The target is a mobile element protein from Pseudomonadota, and the sequence shown may be one domain of it.

Target sequence: MDNATLIGIDLGKHTFHLHGQDSKGKAVFRKKLSRKQLIEFFSIFHACTIVMEACAGLHYMARKLATFGHMVNLISPQFVRPFVK

Starting antibody Fv, with each chain numbered sequentially from its first residue: VH: DVQLQESGPSLVKPSQTLSLTCSVTGDSVSDSFWSWIRKFPGNRLEYMGYVFFDGDTYYNPSLKSRISITRDTSKNQYYLDLNSVTTEDTATYYCANGVPEYWGQGTLVTVSA VL: DIVLTQSPATLSVTPGNSVSLSCRASQSVRNVLHWYQQKSHESPRLLIKYATESLSGIPSRFRGRGRGTRFRLSINSVETEDFGMYFCQQSLSSPITFGGGTKLEIK

Predicted starting complex, target first:
Amino acid sequence: MDNATLIGIDLGKHTFHLHGQDSKGKAVFRKKLSRKQLIEFFSIFHACTIVMEACAGLHYMARKLATFGHMVNLISPQFVRPFVK
Amino acid sequence: DVQLQESGPSLVKPSQTLSLTCSVTGDSVSDSFWSWIRKFPGNRLEYMGYVFFDGDTYYNPSLKSRISITRDTSKNQYYLDLNSVTTEDTATYYCANGVPEYWGQGTLVTVSA
Amino acid sequence: DIVLTQSPATLSVTPGNSVSLSCRASQSVRNVLHWYQQKSHESPRLLIKYATESLSGIPSRFRGRGRGTRFRLSINSVETEDFGMYFCQQSLSSPITFGGGTKLEIK
């Protein structure tokens, strides 16, 4: 978990699906988090690159996560789906 | 409004396991992450590790496989186990939550023959 | 590991005067640096998070500034209750590390 440098975040109906990768692109963890748990996870997790959907209501979350020191990139939902599969 | 309180022995012999309990009120152990931090004589602080609400842990590499942080959600407690202690493990141990924003009162553990 | 170097180790001040405490990181921690106060026989108290964000209930005389590798904690018009140890901490990079502390004492 602590060697992840990139975390893809996919939005489910009421939850967030995290897919962590190391610097070589190897999958190192997956988590399913509520909104509160997402904020708490990234408040302690070491700075990394976050890639998440550019959806309504996620711009605030992206700004929040950036205040913790993460590099947050918003991308089209169709480009986030490969992290899930 | 989160409160944390450490408990456990104040004296541990070398080579034994140091075991501490943190009792939490004002929040659920299953809803956040919970950490252990220690302060050595001479005012040096060391972040030992934490346990997430899903049971995943982070441990400081300096403690390697000697450390274990576990929890009991039914008692709203979490625990520190530090194996194979030496006199260099003498410190004040704190449980903590947040950045950490909330700290326990701390408990001094002396490792001595 | 990211080493945090605090200076001075001890700072003697007369109440009413202002002081500035230094924390220097061995490599950039961006803004992910926090300041704690610890008085004798007390637990650490978080004063400032993310370099500049004051916690609720922290007196406005405490102000944090800095980014990257150089950070300062300012205390305007030191009061007698402010004497004690001050620590900086980074949580940008694993492992999480603390500075060695600055003791603020009465002159």

Every structure here is computed rather than measured, and each change in binding reflects how a structure prediction model scores that variant's interface.

## Light S93N

We begin with one substitution, light S93N, in the third light-chain loop, CDR-L3. It is predicted to be neutral, so the starting antibody remains the reference. Light Ser93 only grazes the target's His46, and Asn93 only grazes the neighboring Ala47. Elsewhere, heavy Phe52 picks up a contact with target Lys31. Since the side chain sits at the margin in both versions, a small effect seems reasonable.

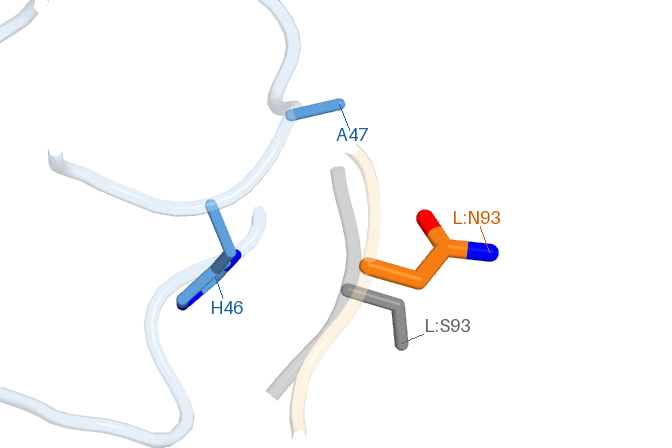
Light S93N in close-up, with the old side chain in gray, the new one in orange and target residues His46 and Ala47 in blue. Here and below, any dashes link polar atoms that lie close in one sampled model; only those that persist from model to model count as bonds in the text.

## Heavy Y50F + heavy D56S + light N31T + light Y50K

Four substitutions arrive together here: heavy Y50F and D56S in CDR-H2, light N31T in CDR-L1 and light Y50K in CDR-L2. Predicted affinity decreases, and the reference is unchanged. In the reference, heavy Tyr50 rests against target Ile44, heavy Asp56 touches Met1 and forms a salt bridge with Lys31, and light Tyr50 lies against Phe68. Light Asn31 has only slight contact with Thr67 and Gly69. The model doesn't settle on a placement for this variant, so its new contacts can't be read. One possible contributor is light Lys50, which puts a charge where an aromatic ring faced Phe68, but the four changes can't be separated.

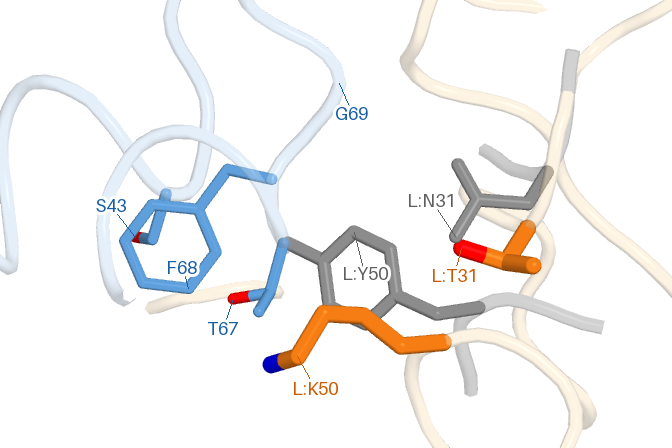
Light Y50K and N31T, shown with target residues Ser43, Thr67, Phe68 and Gly69.

## Light R30K

Next comes a single substitution in CDR-L1, light R30K, one positively charged side chain for another. Predicted affinity increases, and this variant becomes the new reference. The local contacts hardly tell us why. Arg30 uses its side chain to hydrogen-bond the backbone of target Gly69 and also rests against that residue, and Lys30 does both as well. Heavy Phe52 gains a contact with Lys31, some distance from the edit. What we can say is that the shorter, still positive side chain keeps the contact with Gly69; the source of the gain stays open.

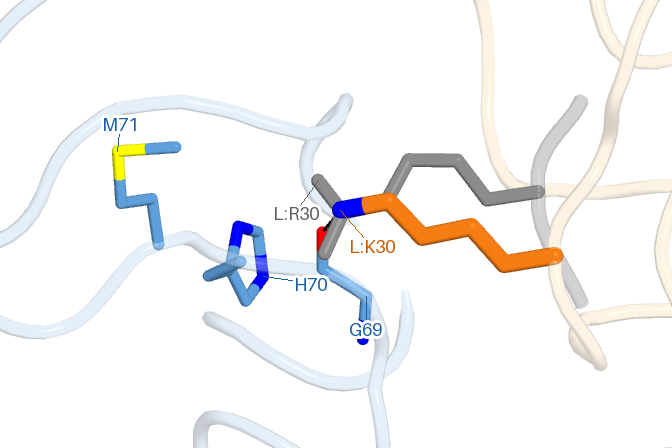
Light R30K beside target residues Gly69, His70 and Met71.

## Heavy F33P + heavy F53L + heavy D56I + light S94Q

This variant combines heavy F33P in CDR-H1, heavy F53L and D56I in CDR-H2, and light S94Q in CDR-L3. Together they are predicted to be beneficial, and all four carry forward into the reference. Heavy Pro33 still sits against target Glu40 and Ile44, as Phe33 did. Leu53 keeps the contact with Gln37 but loses the one with Leu33. Ile56 gives up Asp56's salt bridge with Lys31, yet now lies against Met1, Lys31 and Phe41. Light Gln94 hydrogen-bonds His46 and rests on it, where Ser94 only brushed past.

There are costs too: heavy Ser32 loses a hydrogen bond to Glu40, and heavy Asp54 loses a salt bridge with Lys31. Heavy Phe52 trades Lys31 for Gln37. A plausible inference is that the longer Gln94 reaches His46 better than serine could, though no single edit can claim the gain.

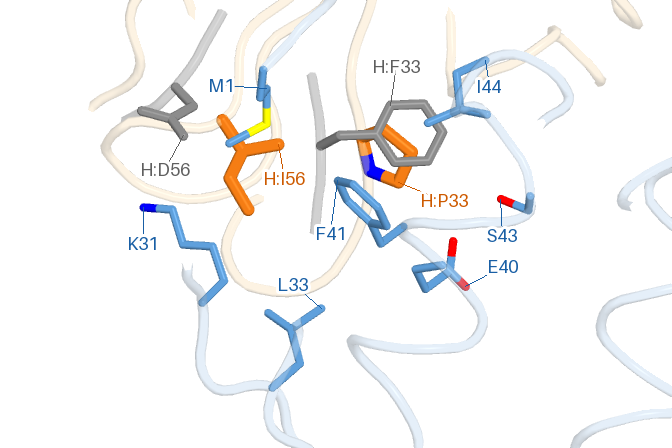
Heavy D56I and F33P, with target residues including Met1, Lys31, Glu40, Phe41 and Ile44.

## Heavy T57S + heavy G98V

Now heavy T57S, at the end of CDR-H2, joins heavy G98V in CDR-H3. The pair is predicted to be neutral, and the reference stays put. Thr57 has a faint contact with target Asp2, which Ser57 loses. Val98 settles against Glu40 and Ile44, where Gly98 only skimmed Ile44.

The whole pose also shifts. Heavy Asp27 hydrogen-bonds Gln37, the backbone of heavy Ser30 hydrogen-bonds Lys31, and heavy Asp31 forms a salt bridge with Lys31. Meanwhile heavy Phe52 leaves Gln37, and heavy Ile56 leaves Met1 and Lys31. The new polar contacts may roughly offset the lost packing.

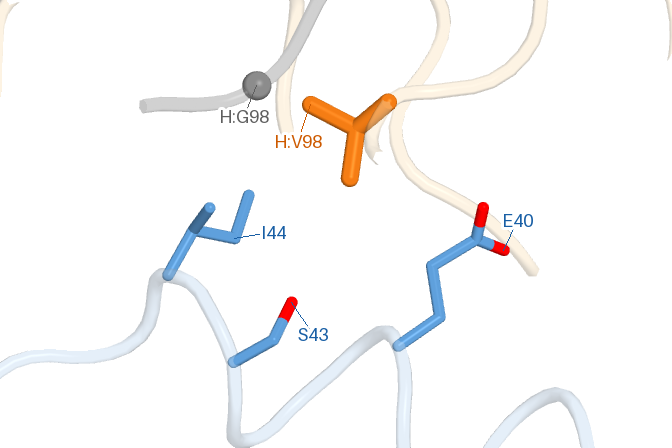
Heavy G98V near target residues Glu40, Ser43 and Ile44.

## Heavy F52E

Here is a single substitution in CDR-H2: heavy F52E. Predicted affinity decreases sharply, and the reference is kept. Phe52 lies against target Gln37, Glu40 and Phe41. Glu52 gives that up for a salt bridge with Lys31.

Other contacts rearrange. Heavy Asp54 also pairs with Lys31, light Tyr50 reaches Thr67, and the side chain of light Gln94 hydrogen-bonds the backbone of Ile44. In exchange, Gln94 loses His46, and heavy Ile56 loses Lys31. The likely lesson is that an acid, in a spot bordered by Phe41 and the acidic Glu40, is a poor replacement for an aromatic ring, even with a salt bridge in return.

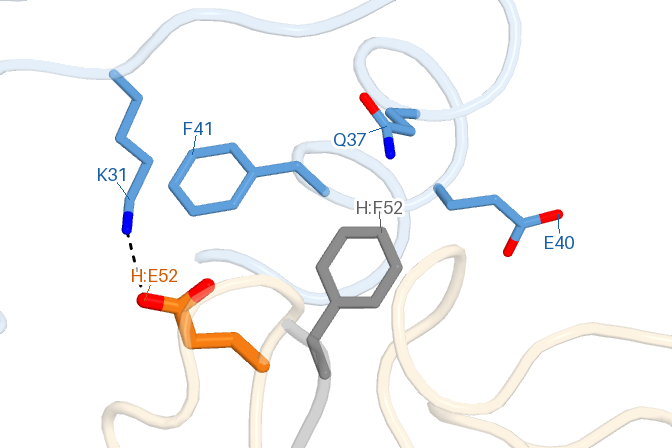
Heavy F52E with target residues Lys31, Gln37, Glu40 and Phe41.

## Heavy S32H + heavy P33F + heavy I56D + light T52S

Four edits again: heavy S32H and P33F in CDR-H1, heavy I56D in CDR-H2 and light T52S in CDR-L2. The combination is predicted to be strongly deleterious, so none is adopted. Yet the contacts look busy. His32 hydrogen-bonds target Glu40 and rests against it. Phe33 sits against Glu40, Phe41 and Ile44, and its backbone hydrogen-bonds Glu40. Asp56 touches Met1 and regains the salt bridge with Lys31, while heavy Asp54 pairs with Lys31 too.

On the other side, Ile56's contact with Phe41 disappears, heavy Phe52 swaps Gln37 for Lys31, and light Gln94 loses its hydrogen bond to His46. Light residue 52 has no steady contact in either version. These contacts don't explain so large a drop.

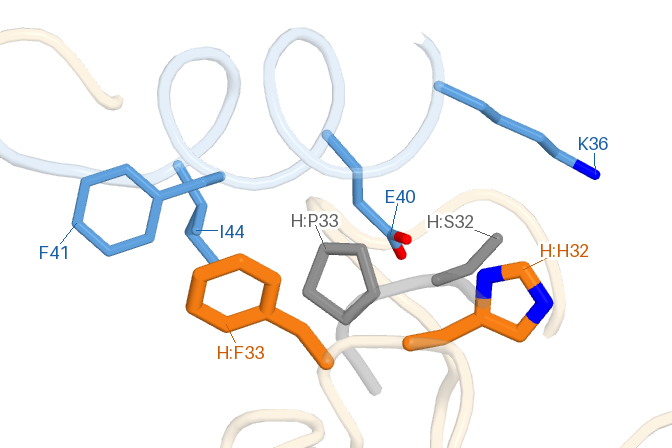
Heavy P33F and S32H facing target residues Lys36, Glu40, Phe41 and Ile44.

## Heavy S32Y + heavy P33F + heavy I56E + light K30R

A related set follows: heavy S32Y, P33F and I56E, with light K30R. Predicted affinity again falls by a wide margin, and the reference holds. Before the change, heavy Ser32 just meets target Glu40, Pro33 sits against Glu40 and Ile44, and Ile56 covers Met1, Lys31 and Phe41. Light Lys30's side chain hydrogen-bonds the backbone of Gly69. For the variant the model offers no placement firm enough to interpret. Glu56 may well hurt by putting a charge where a greasy side chain met Phe41, but that remains an inference about one edit among four.

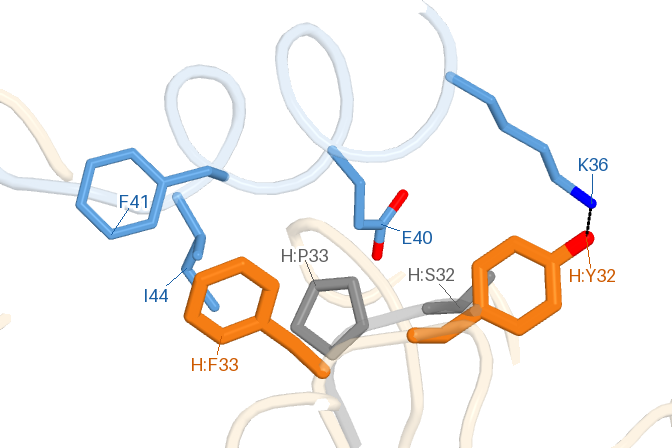
Heavy P33F and S32Y alongside target residues Lys36, Glu40, Phe41 and Ile44.

## Heavy P33S + heavy Y50T + heavy F52Y + light V32M

This variant carries heavy P33S in CDR-H1, heavy Y50T and F52Y in CDR-H2, and light V32M in CDR-L1. It is predicted to be highly deleterious, and the reference doesn't move. Three of the four positions carry real contacts: heavy Pro33 with target Glu40 and Ile44, heavy Tyr50 with Ile44, and heavy Phe52 with Gln37, Glu40 and Phe41. Light Val32 merely grazes Phe68 and Gly69. The new interface isn't modelled with confidence. Thr50 is much smaller than tyrosine and has no ring, so it may cover Ile44 less well, though the blame can't be assigned.

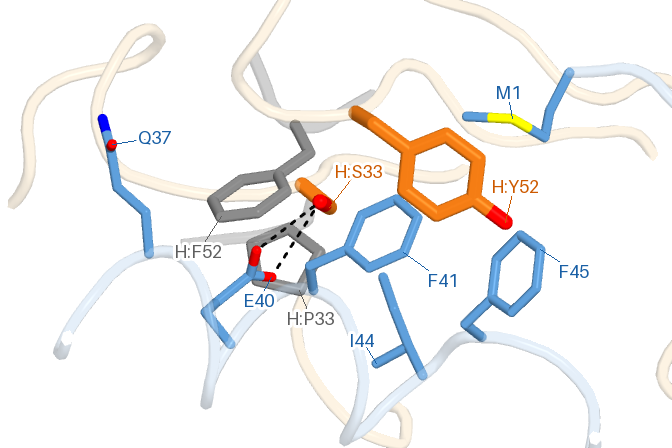
Heavy F52Y and P33S among target residues including Gln37, Glu40, Phe41 and Ile44.

## Heavy I56K + light Y50F

Two CDR-2 positions change, one per chain: heavy I56K and light Y50F. Predicted affinity drops heavily, leaving the reference as it was. Heavy Ile56 loses target Met1, Lys31 and Phe41; Lys56 instead sits against Asp2 and forms a salt bridge with it. Light Phe50 still rests against Phe68, as Tyr50 did.

The pose moves as well. Heavy Asp27, Ser30 and Asp31 gain polar contacts with Gln37 or Lys31. Heavy Phe52 loses Gln37, light Lys30 loses its hydrogen bond to Gly69, and light Leu92 loses its backbone pairing with Ala47. A likely factor is that a positive side chain is poorly suited to a place beside the target's own Lys31.

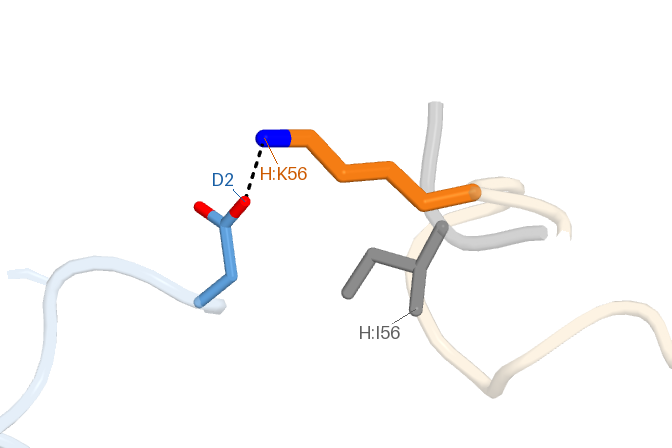
Heavy I56K near target residue Asp2, with the old binder laid onto the new pose.

## Light S93N, on the current reference

Light S93N returns, this time on a reference that already has light Lys30 and Gln94 and heavy Pro33, Leu53 and Ile56. Predicted affinity increases, and Asn93 joins the reference. Ser93 has no steady contact here, while Asn93 lightly touches target His46 and Ala47. The same substitution was neutral on the starting antibody, so its value appears to depend on its surroundings. The contacts are too faint to say exactly how.

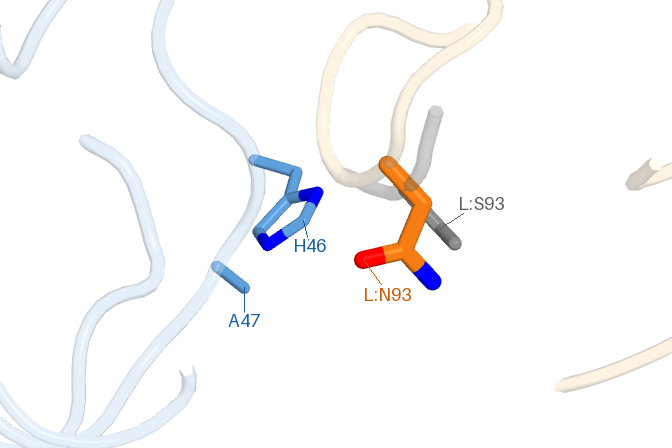
Light S93N on the current reference, with target residues His46 and Ala47.

## Heavy P33K

One substitution in CDR-H1, heavy P33K, now stands alone. It is predicted to be severely deleterious, and Pro33 stays. Proline rests against target Glu40 and Ile44, and the model finds no dependable placement for the lysine variant. Glu40 could in principle welcome a positive charge, so the more likely problem is a long, charged side chain crowding against greasy Ile44.

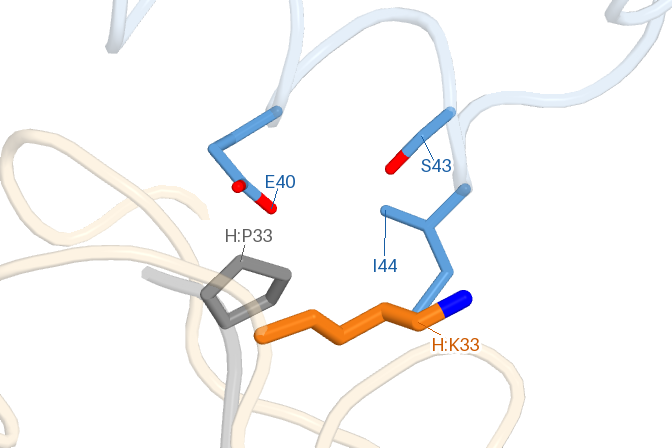
Heavy P33K laid onto the earlier design's pose, with target residues Glu40, Ser43 and Ile44.

## Heavy V99T + light I96Q

Here heavy V99T in CDR-H3 pairs with light I96Q in CDR-L3, both swapping a greasy side chain for a more polar one. The pair is predicted to be beneficial, and both enter the reference. On paper, contact is lost: Val99 skims target Ser43 and Ile44, but Thr99 holds neither steadily, and Gln96 only grazes Ile44, where Ile96 sat firmly. Heavy Asp31 also leaves Lys36, while heavy Tyr58 gains Asp2. The contacts don't account for the improvement, and the two edits can't be told apart.

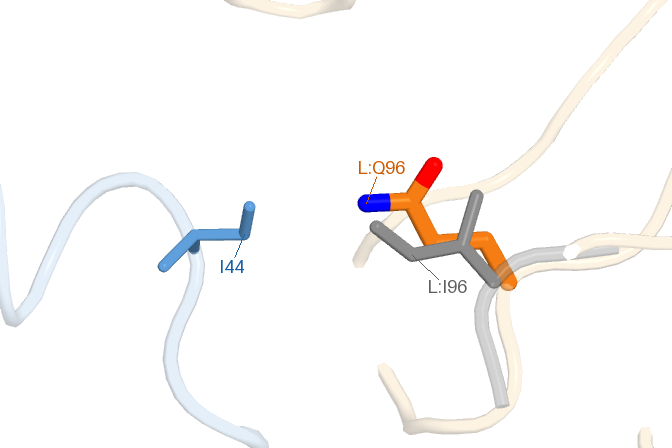
Light I96Q beside target residue Ile44.

## Light N93Q

Back to light position 93, now with N93Q. The substitution is predicted to be neutral, so Asn93 remains. Asn93 rests against target His46, and Gln93 only brushes it. Glutamine keeps the same amide group on a slightly longer side chain, which may be why so little changes.

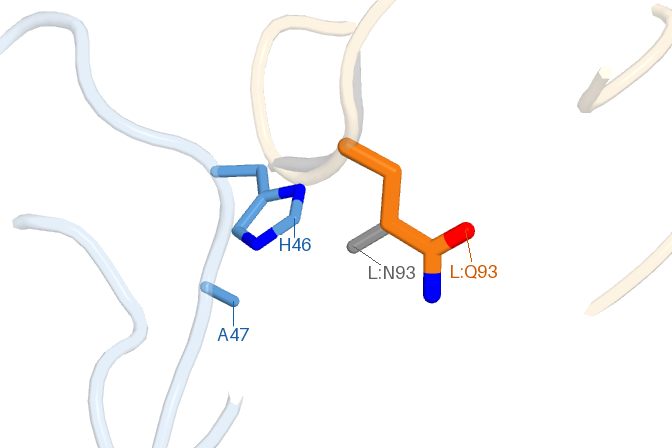
Light N93Q with target residues His46 and Ala47.

## Light A51T

Light A51T, in CDR-L2, is a single small change. Predicted affinity is essentially unchanged, and the reference keeps Ala51. Neither alanine nor threonine makes steady contact with the target, which fits a position that has little direct say in binding.

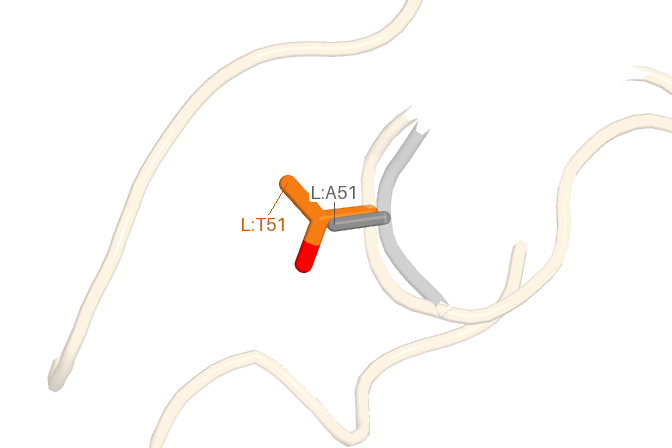
Light A51T, with no target residue close enough to be drawn.

## Heavy L53P + heavy D54Y + heavy I56F + light Y50H

Three neighbors in CDR-H2 change together, heavy L53P, D54Y and I56F, along with light Y50H. Predicted affinity decreases dramatically, and the reference is retained. Pro53 loses Leu53's contact with target Gln37. Tyr54 gains Lys31 and Leu33, and Phe56 keeps Met1, Lys31 and Phe41 while adding Phe29. Light His50 gives up Phe68, though its side chain hydrogen-bonds the backbone of Thr67. Heavy Asp27 and Asp31 both reach Lys36. With so much contact gained, the list doesn't explain the fall; lost packing at heavy 53 and light 50 may contribute.

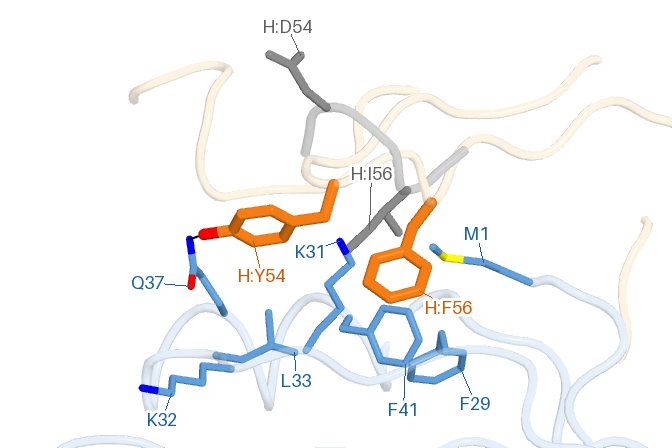
Heavy I56F and D54Y, with target residues including Met1, Phe29, Lys31, Leu33 and Phe41.

## Heavy F52D + light L92E

Finally, heavy F52D is combined with light L92E in CDR-L3. The pair is predicted to be profoundly deleterious, and the reference stands. Phe52 lies against target Gln37, Glu40 and Phe41, while Leu92 shares a backbone hydrogen bond with Ala47 and rests on Ala47 and Gly69. No trustworthy arrangement emerges for the variant. The result agrees with F52E, where an acid replaced the same ring on its own; what Glu92 adds is unknown.

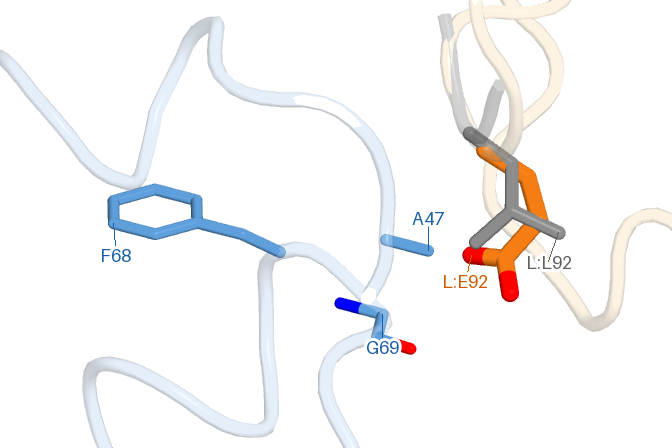
Light L92E laid onto the earlier design's pose, with target residues Ala47, Phe68 and Gly69.

## Where the design ends up

The best design overall is the reference reached with heavy V99T + light I96Q. Its predicted affinity is far higher than the starting antibody's.

Final antibody Fv: VH: DVQLQESGPSLVKPSQTLSLTCSVTGDSVSDSPWSWIRKFPGNRLEYMGYVFLDGITYYNPSLKSRISITRDTSKNQYYLDLNSVTTEDTATYYCANGTPEYWGQGTLVTVSA VL: DIVLTQSPATLSVTPGNSVSLSCRASQSVKNVLHWYQQKSHESPRLLIKYATESLSGIPSRFRGRGRGTRFRLSINSVETEDFGMYFCQQSLNQPQTFGGGTKLEIK

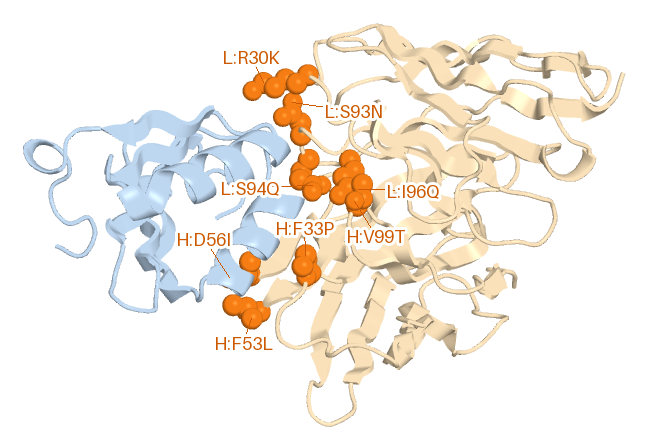
The whole final complex, with the target in pale blue, the binder in pale orange and the side chains that differ from the start as orange spheres.

## What this target wants from a binder

The predictions favor a greasy center on the heavy chain. The clearest position is heavy 52: keep phenylalanine against Gln37, Glu40 and Phe41, and avoid acids, since glutamate alone is very costly. At heavy 33, compact proline suits the surface by Glu40 and Ile44, and lysine alone is badly tolerated. Phenylalanine and serine there appear only in losing combinations, so their own effects are uncertain.

At heavy 56, isoleucine is the favored choice beside Met1, Lys31 and Phe41. Acids, lysine and phenylalanine in its place all coincide with large losses, but always alongside other edits. Tyrosine at heavy 50, against Ile44, and leucine at heavy 53, against Gln37, are sensible to keep on similarly shared evidence.

On the light chain, lysine at 30 is favored for its hold on the backbone of Gly69. Tyrosine at 50 looks worth keeping against Phe68, and leucine at 92 against Ala47 and Gly69, though neither is tested alone. Polar side chains suit the stretch near His46: glutamine at 94 came in with a winning group, and asparagine at 93 helps only once the surroundings have changed. Polar choices at light 96 and heavy 99 are also favored as a pair, for reasons the contacts leave open.

One caution runs through all of this: a new salt bridge or a longer list of contacts doesn't guarantee better predicted binding, especially when it replaces well-placed greasy contact.